Shaping a minibinder against a sea cucumber ADF-H domain

Our target was an ADF-H domain-containing protein from the sea cucumber Stichopus japonicus, and the sequence used here may be just one domain of it. The site had two main parts, a helix and a loop near the target's amino terminus. Facing them was a helical minibinder of 94 residues.

The target sequence: MGPMPVSGISVTDDLIEAYNAMKKGKKTHYIKYAIENEALIIKETKTIDDEFDIKTDIPGIFDTEECCYVVLDLKWGSDSSGNKQKLVFISWAPDNAKVKAKMLHSSSDELLKSKLEGLGAKVQANDASEVTYEAVLEAAKQYMTSK

The starting binder: QSEEEREMRRELRRFFRRFFRLFFRDLASEELREELIDILVDFSVEHGINFSEIIDLLVLVYELVKEFGGSLSDREMVELVREKLREFLREVRR

The two are predicted to dock like this:
Amino acid sequence: MGPMPVSGISVTDDLIEAYNAMKKGKKTHYIKYAIENEALIIKETKTIDDEFDIKTDIPGIFDTEECCYVVLDLKWGSDSSGNKQKLVFISWAPDNAKVKAKMLHSSSDELLKSKLEGLGAKVQANDASEVTYEAVLEAAKQYMTSK
Amino acid sequence: QSEEEREMRRELRRFFRRFFRLFFRDLASEELREELIDILVDFSVEHGINFSEIIDLLVLVYELVKEFGGSLSDREMVELVREKLREFLREVRR
Repeated sequence: MGPMPVSGISVTDDLIEAYNAMKKGKKTHYIKYAIENEALIIKETKTIDDEFDIKTDIPGIFDTEECCYVVLDLKWGSDSSGNKQKLVFISWAPDNAKVKAKMLHSSSDELLKSKLEGLGAKVQANDASEVTYEAVLEAAKQYMTSK
Repeated sequence: QSEEEREMRRELRRFFRRFFRLFFRDLASEELREELIDILVDFSVEHGINFSEIIDLLVLVYELVKEFGGSLSDREMVELVREKLREFLREVRR
């Protein structure tokens, strides 16, 4: 018997370490993961040293023809209403991505999420209207009601 | 070995069912999906299909069902899939 058990694409320690540093340090706006050449990689990290306006710049993270996963440090509220924060995992599989890319993306989604402890919300998105600041905020708030 | 093969078949079937539910729900009846899954599991075990090849296999079946599902009966679709599987390994292992 030669077939390998179906295990998907591996999640290497460096991917998890970057997330844990983000969780601990509060200096990272988001980490973008993607599958390239059937390997899961960190495609981009946006830090507080970079320009990033969370209220306007979230949609620009996502390409309408490519899949990715993003962990976003979502903050809202005010000193008077109470400052809130969640680490939001966004699984992005846009309709116009190639079907092979969407299948690879789907095969790794659960494994990646399982390795990222302490996520405050998990969001599936496939078009631009779902990745505005307002859409992501609303999805993250509604996630608080179930586990 | 028979125990190992049985476990492998269960894992493959679970994997294929997940993908068929996600990608084929509106393209194929439940009966066709289950029959195609059986065919794919048997093929994968018989030929020692690895993960990269399983994804290519799913893409092949998806494209056949999407292109021909509206014009072929379930039986004709199954026969087409079996026909294309006979060429599959030459195409993906080159």

Nothing here was measured: the structures were computed, and each gain or loss in binding reflects how a predictive model rated that variant's interface.

Along the target's helix, the site ran from Val99 to Asp109, with Met103 and Leu104 offering hydrophobic surface in the middle. Beside it lay the loop from Pro3 to Ile9, and Glu38 from another loop. The binder met this surface with its first and third helices. The first supplied Met8, Phe15, Arg18, Phe19 and Phe23, and the third supplied Phe51, Ser52, Ile55, Asp56, Leu58, Val59 and Tyr62. A script chose the changes, making each one on the running best, which at the outset was the starting design.

The first trial, Q1H, was expected to leave binding about the same. Gln1 sat at the very tip of the binder with no steady hold on the target, and histidine found none either. Exchanging one polar side chain for another there apparently meant little to the interface, so the starting design stayed.

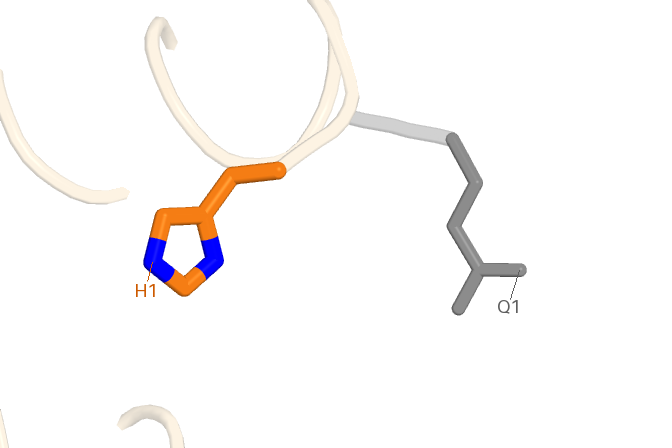
Q1H, with the old binder laid onto the new pose, the old side chain in gray and the new one in orange; target residues, blue in these close-ups, are too distant to be drawn here. These views use one predicted model apiece and draw its polar contacts as dashes; some don't hold up in repeat predictions, and the text doesn't count them.

Trial 2 made F19Y, and this variant too was expected to be neither a stronger nor a weaker binder. In the binder's first helix, Phe19 had rested against the target's Met103, Ser106 and Ser107. Tyrosine kept the packing on Met103 and hydrogen bonded to the backbone of Met103 and Ser107, while the binder's Met8 slipped off the target's Met4. A hydroxyl must give up water to bond at an interface, which may be why the new bonds brought no net gain. The change was not kept.

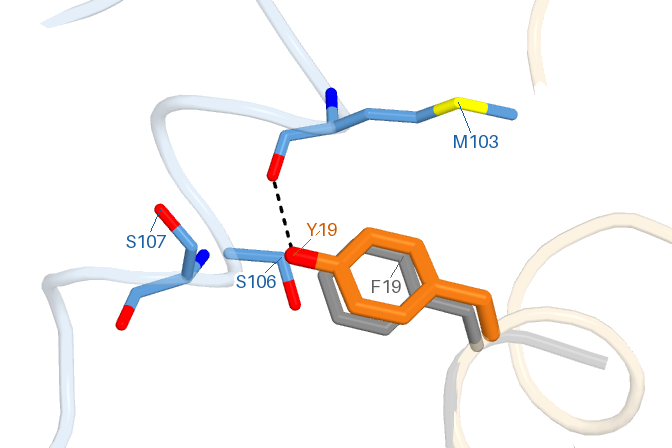
F19Y, shown with the target's Met103, Ser106 and Ser107.

With L58F, in trial 3, the design was expected to be a far weaker binder. Leu58, in the third helix, packed against the target's Met103, and so did the phenylalanine. Elsewhere the binder's Glu11 and Phe15 picked up the target's Pro5, and Met8 again lost Met4. Those contacts alone do not explain so large a drop. One plausible reading is that a broad, rigid ring fitted poorly beside Met103 and disturbed the seating of the binder. Leucine stayed.

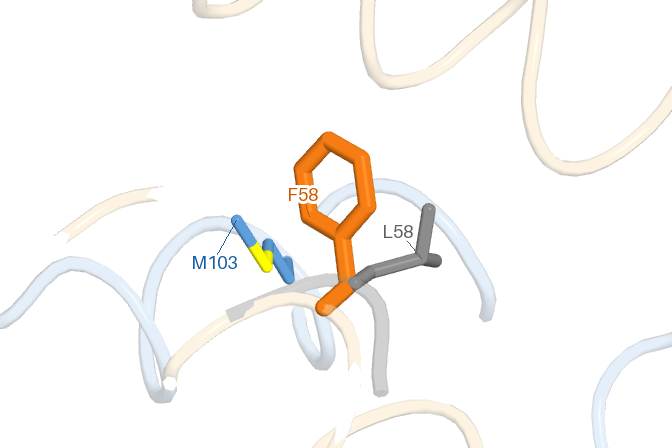
L58F, shown with the target's Met103.

F15Y came in trial 4, with essentially no change in expected binding. The binder's Phe15 had lain on Val6 in the target's loop, whereas tyrosine only grazed Ser107 on the target's helix, and the contact between Met8 and Met4 disappeared once more. That suggested that these particular loop contacts contributed little. The running best was unchanged.

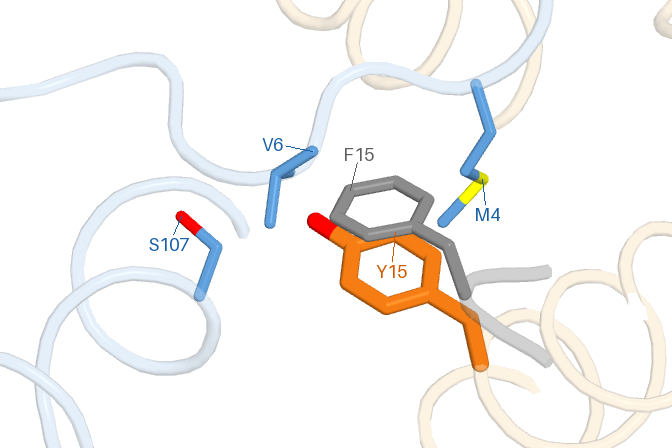
F15Y, shown with the target's Met4, Val6 and Ser107.

Trial 5 was E5Y, and the variant was expected to bind about as well as the running best. Neither Glu5, early in the binder's first helix, nor the tyrosine replacing it made a lasting contact with the target. An aromatic ring needs a surface to settle on, and this one evidently found none. It was set aside.

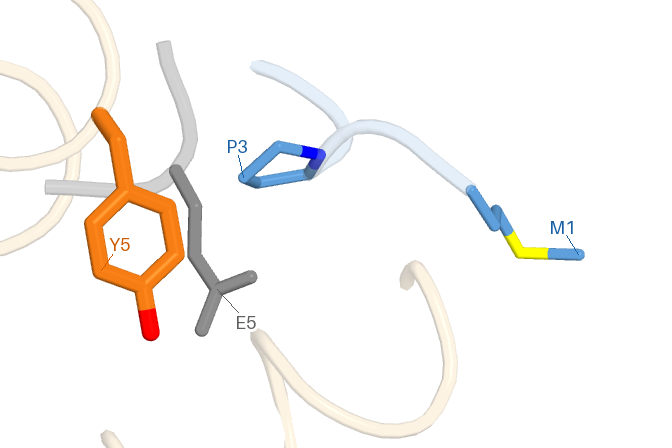
E5Y, shown with the target's Met1 and Pro3.

In trial 6, V59A gave what was expected to be a weaker binder. From the binder's third helix, Val59 had packed against the target's Val99 and Lys100. Alanine, shorter by two methyl groups, only brushed Val99 and Met103 and no longer reached Lys100. In this design, then, the valine seemed to supply useful packing at that end of the target's helix, and it was retained.

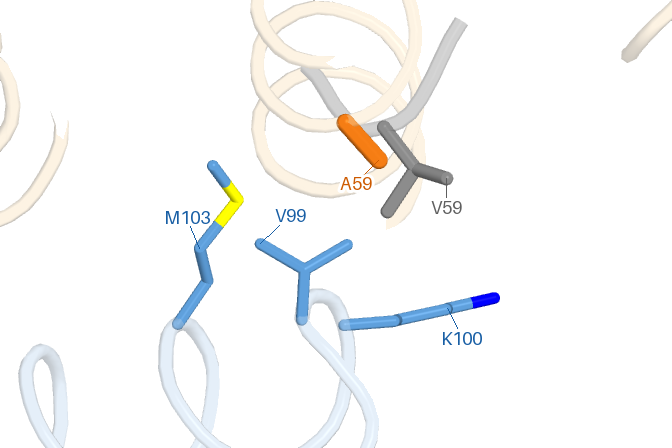
V59A, shown with the target's Val99, Lys100 and Met103.

The M8A variant of trial 7 was expected to be about as strong a binder as its parent. The binder's Met8 had touched the target's Met1 and Met4, and alanine sat against Pro3 instead. Chain ends are often mobile, so the target's amino terminus may have accommodated either side chain without gaining much from one or the other. The change was not carried forward.

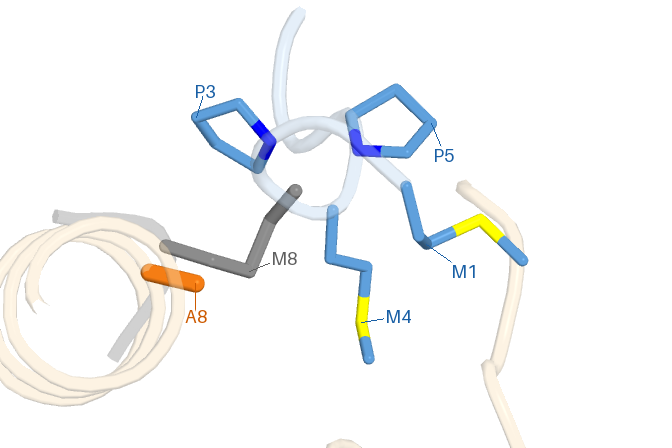
M8A, shown with the target's Met1, Pro3, Met4 and Pro5.

Trial 8 introduced L58A, and a weaker binder was the expected result. Alanine still touched the target's Met103, but other contacts fell away: the binder's Phe23 lost Ser106, Val59 lost Val99, and Met8 lost Met4. Leucine may therefore have helped to hold its neighbors in place. With alanine plainly worse and phenylalanine far worse, position 58 appeared to need a closely matched size and shape, and leucine stayed again.

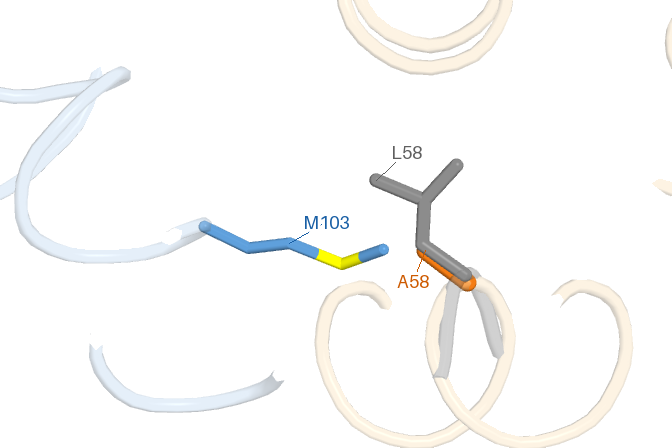
L58A, shown with the target's Met103.

S52F, in trial 9, was expected to make a stronger binder. Ser52, in the binder's third helix, had hydrogen bonded to the target's Glu38. Phenylalanine gave up that bond and packed against Gly8, Ile9, Glu38 and Leu104, spanning the target's two loops and its helix. The binder's Phe15 also gained a contact with Pro5. Glycine leaves room for a ring to approach the backbone, and isoleucine and leucine make good nonpolar partners, so the added packing probably outweighed the lost bond. This design became the running best.

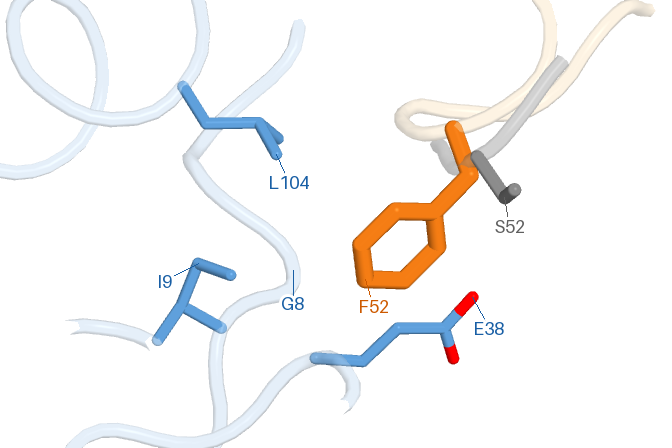
S52F, shown with the target's Gly8, Ile9, Glu38 and Leu104.

Trial 10 added E7R to the design carrying Phe52, and expected binding held about level. This reversed a charge in the binder's first helix, but neither glutamate nor arginine engaged the target in any steady way. With no partner, the sign of the charge seemed unimportant, and the change was dropped.

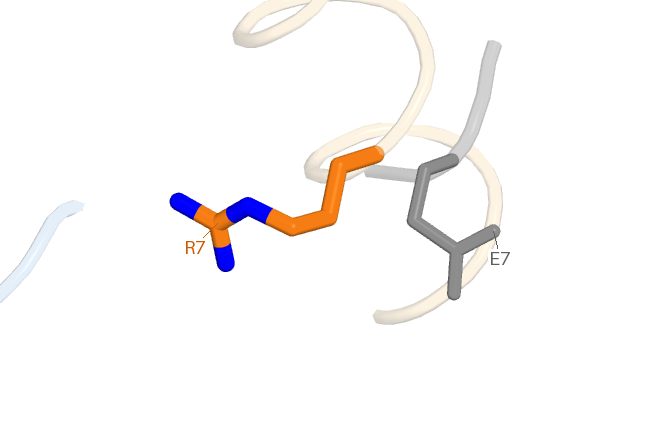
E7R, with no target residue near enough to be drawn.

Trial 11 made F19L, and the design was expected to be a stronger binder than the running best. Where the binder's Phe19 had touched the target's Met103, Ser106 and Ser107, leucine packed on Met103 alone. The hydrogen bond from the binder's Arg18 to Ser106 also went missing in this comparison. Lost contacts do not explain a gain, although a smaller, nonaromatic side chain might have settled more comfortably against the methionine than either phenylalanine or tyrosine had. The running best now carried S52F+F19L.

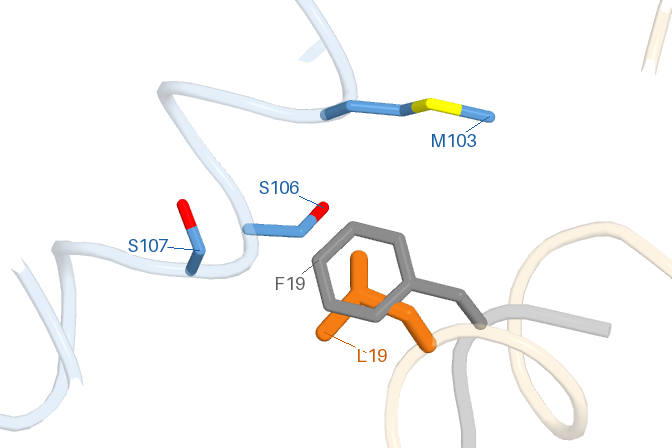
F19L, shown with the target's Met103, Ser106 and Ser107.

Trial 12 returned to V59A, and this time the variant was expected to bind about as well as the running best. By now the binder's Val59 packed only on the target's Lys100, and alanine kept that contact, though Phe52 lost its touch on Leu104. In trial 6 the same change had given up packing on both Val99 and Lys100. Perhaps the valine had less to lose in the newer design, a reminder that the cost of a change can depend on the surrounding sequence. Valine remained.

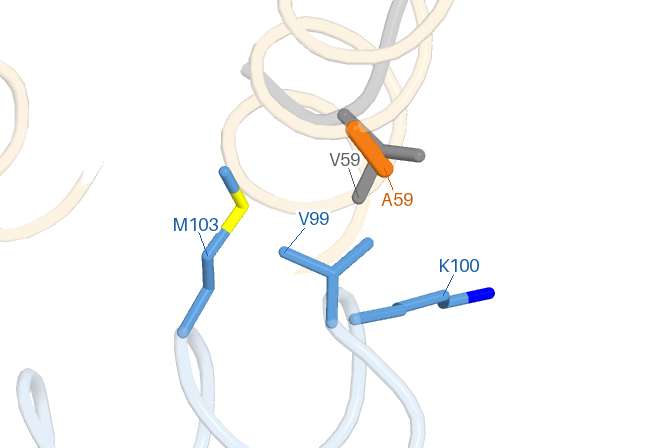
V59A in the design carrying S52F+F19L, shown with the target's Val99, Lys100 and Met103.

For E83R, in trial 13, no real difference in binding was expected. Position 83 lay in the binder's fourth helix, and neither side chain had a stable contact with the target. This charge reversal was presumably too remote to matter, and it was not adopted.

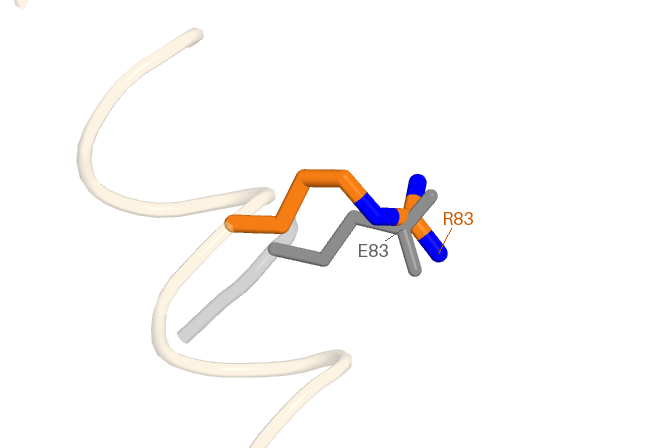
E83R, with no target residue near enough to be drawn.

E7R came up again in trial 14, now alongside Leu19, and again the variant was expected to be no stronger or weaker a binder. The binder's Glu7 had no steady partner, and arginine just skimmed the target's Pro3. Proline offers no charge to pair with, so the glancing touch likely added little. Glutamate stayed.

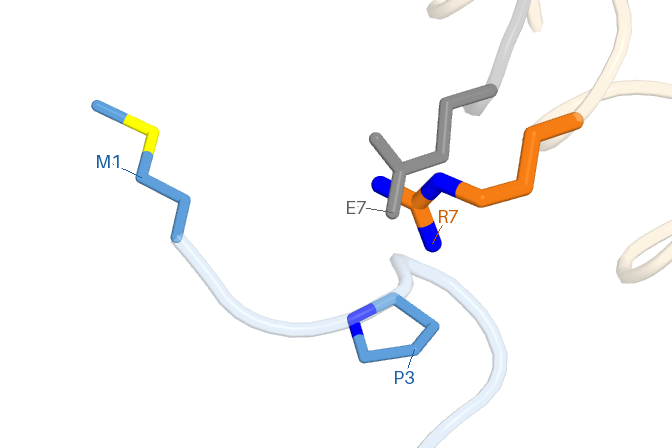
E7R in the design carrying S52F+F19L, shown with the target's Met1 and Pro3.

Trial 15, R90A, left expected binding much as it was. Arg90 sat toward the end of the binder's fourth helix, without a steady target contact, and the same was true of alanine. Trimming it took nothing visible from the interface, and the running best stood.

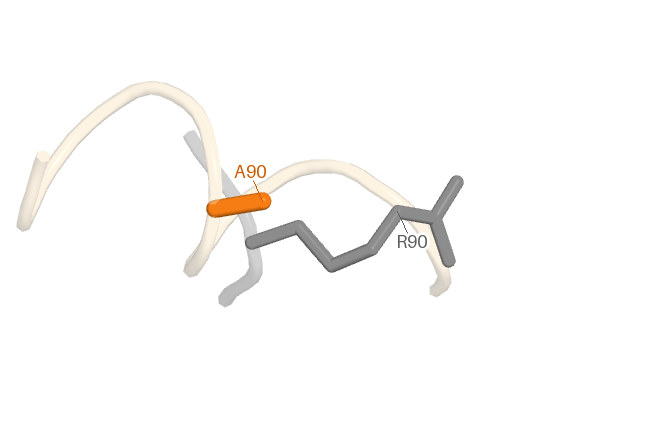
R90A, with no target residue near enough to be drawn.

In trial 16, Y62H produced a design expected to be about as strong a binder as the running best. Tyr62, in the binder's third helix, lay against the target's Val99 and Met103, and histidine kept both contacts. A smaller, more polar ring apparently covered this patch well enough, but it offered no advantage and was not kept.

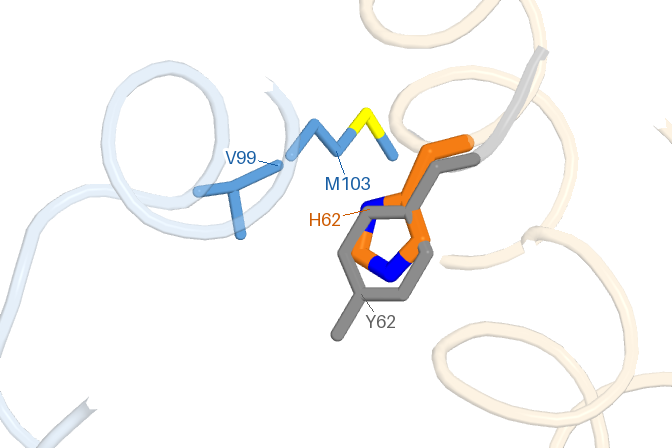
Y62H, shown with the target's Val99 and Met103.

The best design overall was therefore S52F+F19L. It was expected to be a stronger binder than the starting design, and its interface was predicted with confidence.

The final binder: QSEEEREMRRELRRFFRRLFRLFFRDLASEELREELIDILVDFSVEHGINFFEIIDLLVLVYELVKEFGGSLSDREMVELVREKLREFLREVRR

In the model of this finished complex, the binder's Arg18 did hydrogen bond to the backbone of the target's Ser106, so the loss seen in trial 11 was not a firm feature. Arg18 also formed a salt bridge with the target's Asp109.

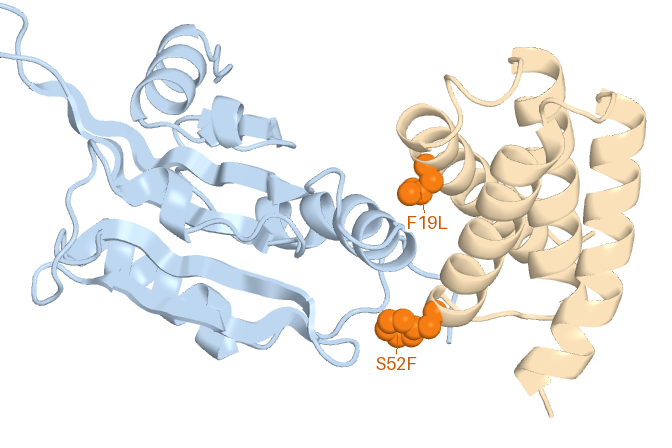
The whole final complex, with the target in pale blue, the binder in pale orange and the side chains changed by S52F+F19L as orange spheres.

So what did this target want from a binder? The predictions favored a hydrophobic cradle around the target's Met103, formed by the binder's Leu19, Phe23, Ile55, Leu58 and Tyr62. Leucine was preferred over an aromatic ring at position 19, and over both a larger and a smaller side chain at 58, while either tyrosine or histidine served at 62. At position 52 they favored phenylalanine over serine, lying with the binder's Phe51 against the target's Gly8 and Leu104. Valine was the safer choice at 59, beside the target's Lys100. Charged partners completed the modelled interface, with the binder's Asp56 pairing with Lys100 and Arg18 with Asp109, although these two, like Phe23, Phe51 and Ile55, were never varied.

The predictions argued most strongly against a bulky ring at position 58, and also against shrinking that residue to alanine. They gave no reward for adding a hydroxyl at 15 or 19, or for the changes tried near the binder's amino terminus and on its fourth helix. What they favored was well-fitted nonpolar packing on the target's Met103 and in the space between its Ile9 and Leu104.